The target is molybdenum cofactor guanylyltransferase from Oceanospirillum.

Target sequence: MSKQLNTIRPSEVTAVILAGGQGQRMGGQDKGWVSFNGRPMIHHVLSQVSPQVNHVLINANRSQKEYQSLGCDVVEDIEQGYHGPLMGMLTGLVSAKTDWVLFVPCDIPLLPEDIVQKLAAAIVDHGADIAVVHDGERLQPVISLMHRSLLPSLQEWLAAGKRKIDRWYMQHRMVVVRFDGSSDDFINLNTLQDVQALEQRL

Starting nanobody, numbered sequentially rather than by an antibody scheme: EVQLVESGGGLVQPGRSLTLSCAASGFEFINFVMGWYRQAPGKQRELVAAIVDRYTDYADSVKGRFTISRDNAKNSIYLQMNSLRPEDTALYYCAASRLSLGGGFDYWGQGTQVTVSS

All structures and binding effects here are computed predictions, not measurements.

Is the S100V variant, altered in the binder's CDR3, worth synthesizing if the goal is tighter binding?

Result: No, it is predicted to bind far worse. Ser100 rests against the target's Met170 and Met174 and forms a backbone hydrogen bond with Met174. With valine, no reliable bound arrangement emerges, perhaps because a branched side chain needs more room than this spot offers.

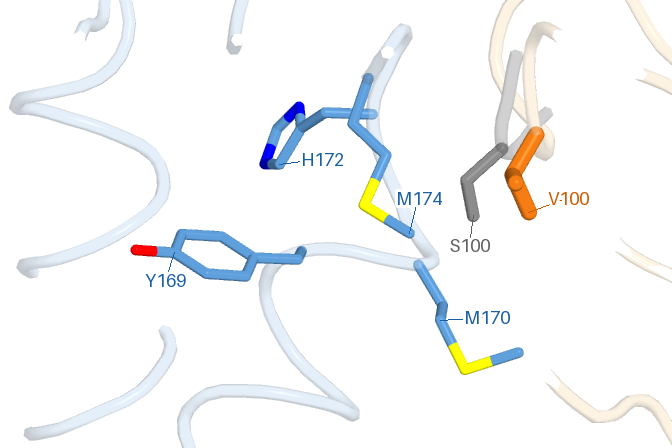
S100V beside target Met170, His172 and Met174, with the old side chain in gray, the new one in orange and target residues in blue. Dashes in these pictures mark polar contacts in a single prediction; some don't hold up in repeat predictions, and the text doesn't count them.

Does S100G weaken or strengthen the starting binder's grip on the target?

Result: It greatly strengthens the predicted grip, and this variant becomes the current lead. Gly100 only grazes the target, but its neighbors gain backbone hydrogen bonds: binder Leu99 with target Met174, Leu101 with target Met170, and Gly102 with target His172. Leu99 gives up contact with target Arg173. Small, flexible glycine probably lets the loop lay its backbone along the target's.

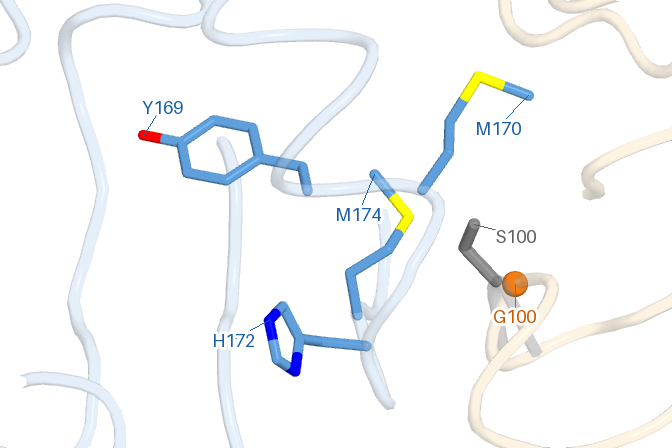
S100G beside target Tyr169, Met170, His172 and Met174.

Do the CDR3 substitutions L99E and G102S together improve recognition of the target?

Result: No, predicted recognition worsens sharply. In the current lead, Leu99 lies against target His126 and Ala128, and both substituted positions bond to the target's backbone. The variant has no dependable modelled placement. A charge in place of leucine or lost flexibility at 102 could be responsible, but this round cannot separate them.

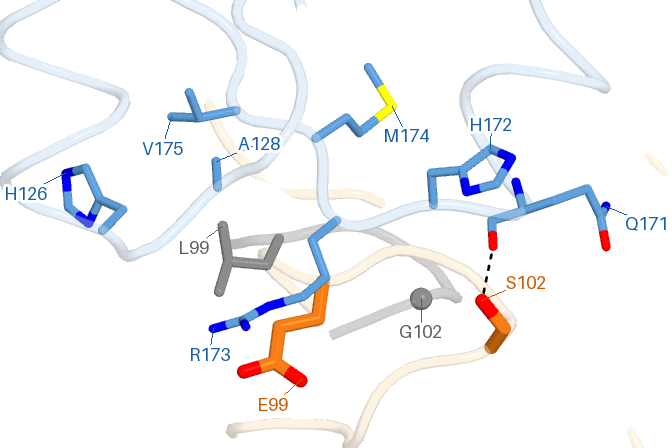
L99E and G102S with target His126, Ala128, His172 and Met174.

Is binding increased, decreased or unchanged by V33I in CDR1 combined with L101H in CDR3?

Result: Decreased, by prediction. Ile33 reaches target Met174, which valine only brushes, while His101 still touches and hydrogen-bonds to target Met170. However, binder Leu99 and Gly102 lose their backbone bonds, although Gly100 gains one to target Met174. The disturbed loop pairing may explain the decline, which cannot be assigned to either substitution alone.

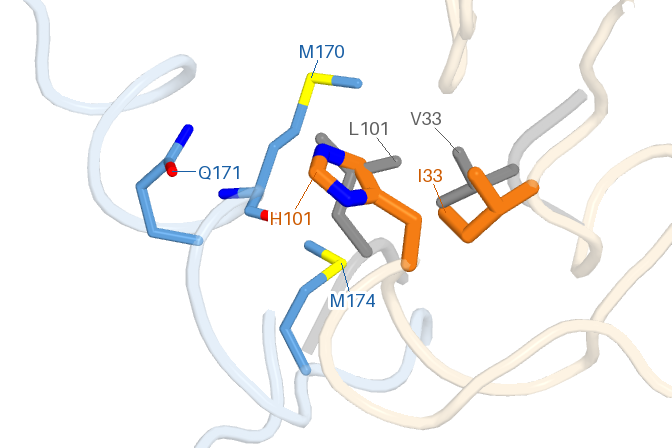
V33I and L101H with target Met170, Gln171 and Met174.

What does R54G, in CDR2, do to binding?

Result: It leaves predicted binding about unchanged, so the current lead keeps Arg54. That arginine sits near the like-charged target Arg138. Glycine makes no lasting contact, and elsewhere binder Leu101 gains contact with target Gln171. Removing a repulsion might seem helpful, but this one apparently costs little.

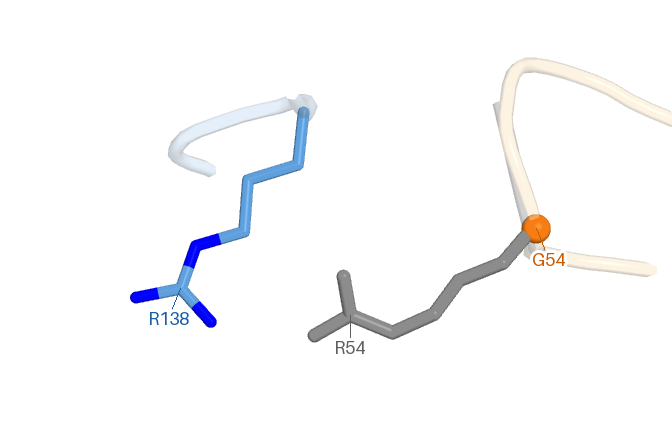
R54G beside target Arg138.

Does R98K, in CDR3, leave the nanobody binding better or worse than the current lead?

Result: Worse, according to the prediction. Both side chains lie against target His126, but only arginine hydrogen-bonds to the backbone of target Val176. Since lysine preserves the charge, the reach and bonding geometry of arginine's guanidinium group are probably what matter.

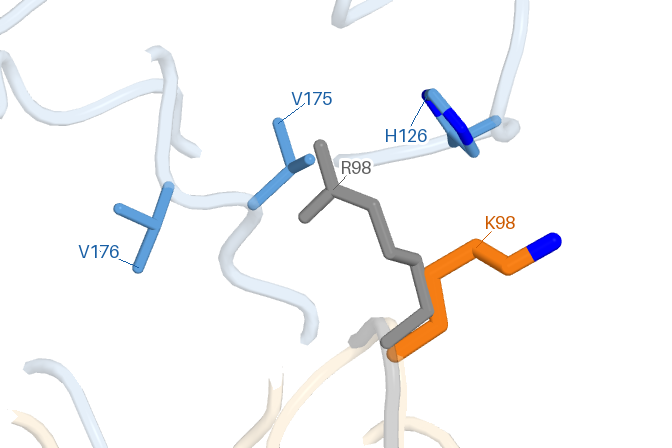
R98K with target His126, Val175 and Val176.

For tighter binding, is the CDR2 variant T56A worth making?

Result: Yes, likely so: it is predicted to bind better and becomes the current lead. The backbone of Thr56 hydrogen-bonds to target Arg167, whereas Ala56 only skims target Arg167 and Met170. These contacts do not explain the improvement.

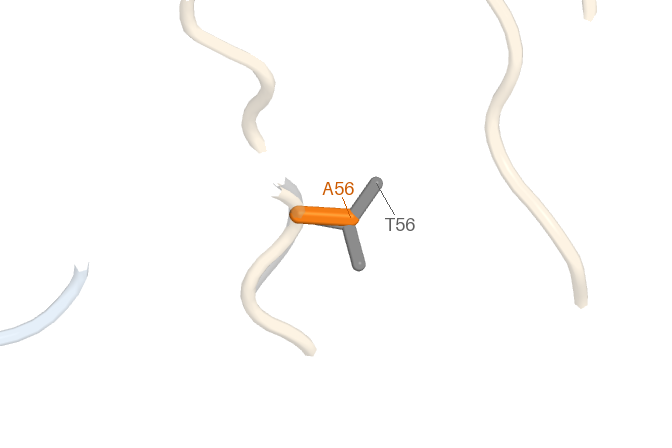
T56A, with no target residue close enough to be drawn.

Do N31L in CDR1 and Y55M in CDR2 together weaken or strengthen the binder's grip?

Result: They strengthen the modelled grip, and both join the current lead. Asn31 scarcely meets target Val176 and Arg178, while Leu31 settles against Val176, a natural nonpolar match. Tyr55 contacts target Leu139, Pro141 and Asp166, and the more flexible Met55 instead lies along target Lys164, Asp166 and Arg167.

Elsewhere, binder Val33 gains contact with target Met170, Asp53 loses a hydrogen bond to target His134, and Arg98 and Leu99 lose contact with target Val175. The new packing plausibly outweighs these losses, though neither substitution can take the credit alone.

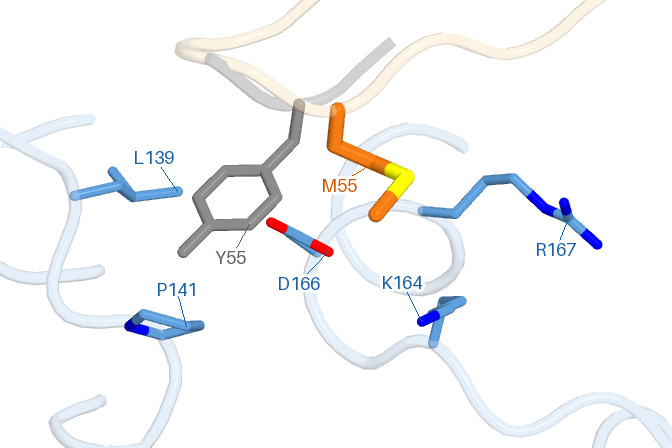
Y55M with target Leu139, Pro141, Lys164, Asp166 and Arg167.

Does G100Y, in CDR3, confer improved recognition of the target?

Result: No, recognition is predicted to be far worse. Unlike glycine, Tyr100 presses against target Met170 and Met174 and hydrogen-bonds to their backbones. Among other shifts, however, binder Val33 leaves target Met170, and Met55 trades target Lys164 and Arg167 for Leu139. A bulky residue here seems to make its own contacts at the expense of the wider fit, consistent with serine and valine also trailing glycine.

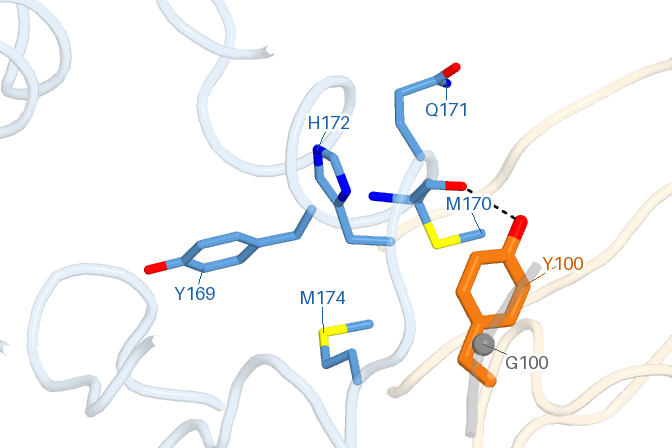
G100Y with target Tyr169, Met170, Gln171, His172 and Met174.

How should binding after D53N in CDR2 plus R98I in CDR3 be classified: increased, decreased or unchanged?

Result: Decreased, as computed. Asp53 touches target Arg138 and Leu139 and hydrogen-bonds to the Leu139 backbone. Neutral Asn53 still touches Leu139, but leaves the positive Arg138 and bonds to target Asp166 instead. Ile98 contacts target His126 and Val175, yet its side chain cannot replace arginine's bond to target Val176. Binder Asp57 also loses packing against target Arg167. Either substitution could account for the decline.

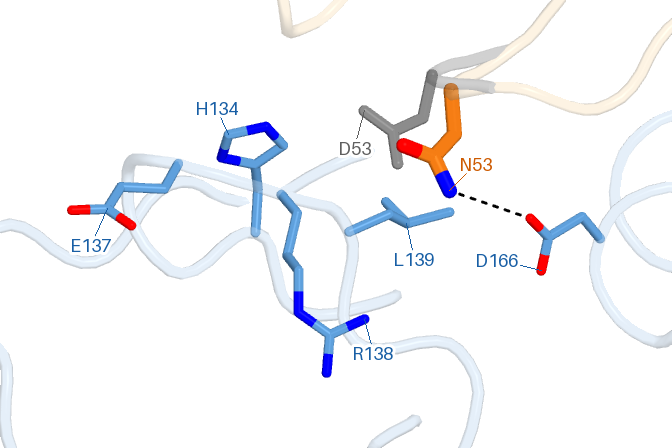
D53N with target His134, Arg138, Leu139 and Asp166.

What effect does L31I, in CDR1, have on binding?

Result: Binding is expected to stay about the same, and the current lead retains Leu31. Both isomers rest on target Val176, suggesting that this nonpolar contact tolerates either branching pattern.

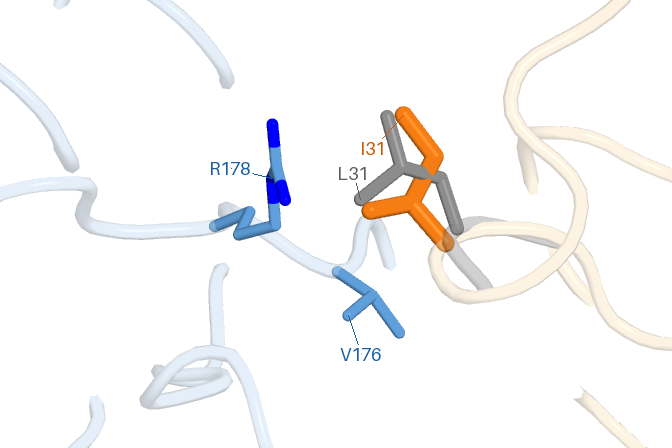
L31I beside target Val176 and Arg178.

With I51F in CDR2 and G102Q in CDR3, does the nanobody bind better or worse than the current lead?

Result: Predicted binding is worse. Binder position 51 hardly reaches target Met170 with either side chain. Gly102 makes backbone hydrogen bonds with target Gln171 and His172, which Gln102 exchanges for packing against target His172 and Arg173. Binder Arg54 also comes against target Arg138. The lost backbone pairing is a plausible cause, although an effect of the larger Phe51 cannot be excluded.

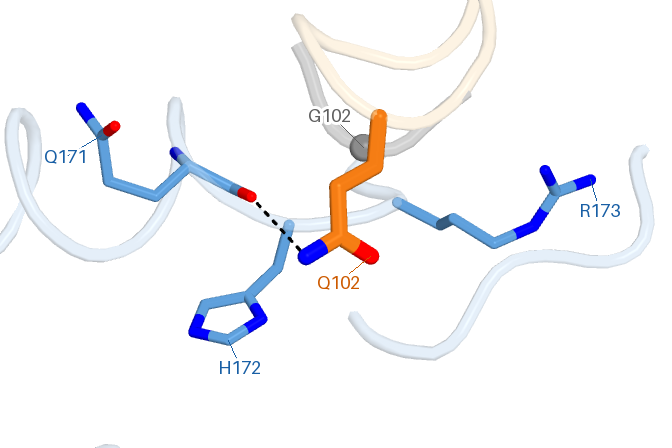
G102Q with target Gln171, His172 and Arg173.

Is the CDR3 variant L99T worth synthesizing for a tighter hold?

Result: Probably not. Predicted binding looks unchanged, and Leu99 stays. Threonine gives up leucine's packing against target His126 and Ala128 but preserves the backbone hydrogen bond with target Met174. The backbone may therefore matter more here than the large nonpolar side chain, though the round containing L99E cautions against assuming that any residue will do.

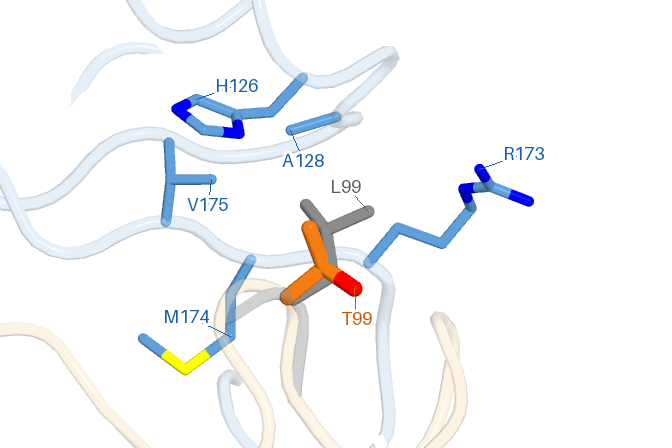
L99T with target His126, Ala128 and Met174.

Is the binder's grip weakened or strengthened by L101S in CDR3?

Result: It is greatly weakened in the prediction. Leu101 lies against target Met170 and Gln171, and serine loses that packing while keeping the backbone bond to Met170. Binder Val33 also parts from target Met170, and Met55 from target Lys164 and Arg167. New contacts from binder Leu99 and Gly100 evidently do not compensate. A small polar side chain probably cannot cover the methionine as leucine does.

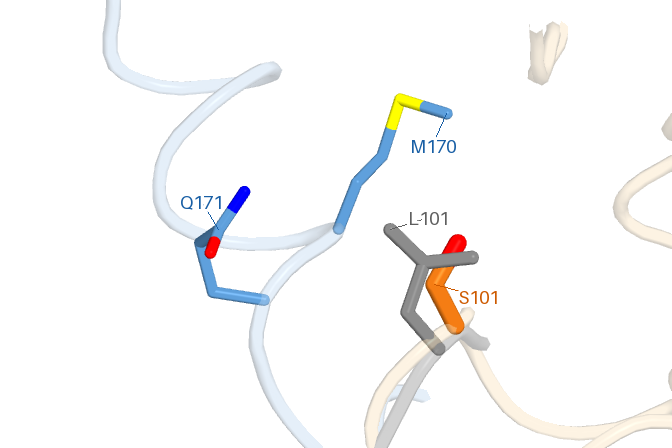
L101S beside target Met170 and Gln171.

Does L101G improve recognition of the target?

Result: No, modelled recognition is far worse. Gly101 loses leucine's packing, and its backbone bond moves from target Met170 to His172. Binder Leu99 and Gly100 gain contacts, but Val33, Met55 and Asp57 lose their packing against target Met170, Lys164 and Arg167, respectively. As with serine, the likely lesson is that position 101 needs nonpolar bulk.

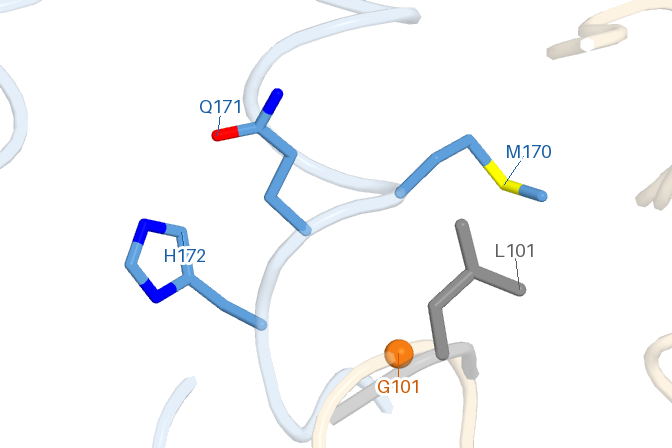
L101G with target Met170, Gln171 and His172.

The best design of the series carries N31L, Y55M, T56A and S100G. It has a confidently modelled interface and is predicted to bind far better than the starting nanobody.

Final sequence: EVQLVESGGGLVQPGRSLTLSCAASGFEFILFVMGWYRQAPGKQRELVAAIVDRMADYADSVKGRFTISRDNAKNSIYLQMNSLRPEDTALYYCAASRLGLGGGFDYWGQGTQVTVSS

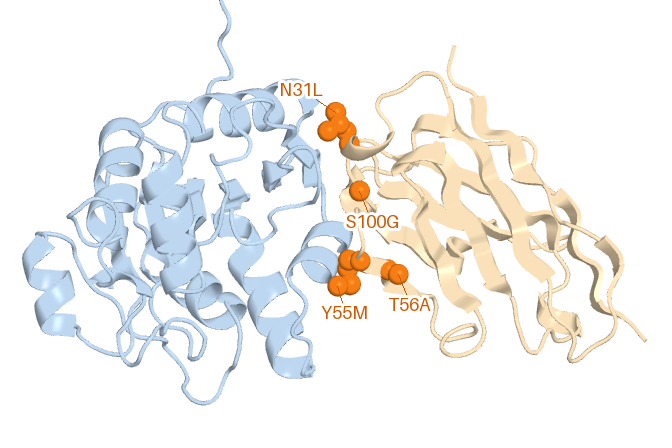
The whole final complex, with the target in pale blue, the binder in pale orange and the side chains that differ from the start as orange spheres.

Above all, the predictions favor a CDR3 whose backbone pairs with the target from Met170 to Met174, where a helix gives way to a loop and a strand. That arrangement does best with glycine at binder position 100 and leucine at 101 covering target Met170. Arginine is preferred at 98, where it reaches the backbone of target Val176. Glycine at 102 looks worth keeping, although it is replaced only in paired substitutions, while position 99 accepts leucine or threonine.

Around this core, the predictions favor alanine at binder position 56 and, in combination, methionine at 55 with leucine or isoleucine at 31. Acidic binder residues meet the target's arginines: Glu28 forms a salt bridge with Arg178, Asp57 forms one with Arg167, and Asp53 lies against Arg138, though none is tested alone. Binder Arg54 appears dispensable.

The changes to avoid are added bulk at 100, a small residue at 101 and lysine at 98. On weaker evidence from paired substitutions, the predictions also discourage glutamate at 99, histidine at 101, isoleucine at 98 and asparagine at 53.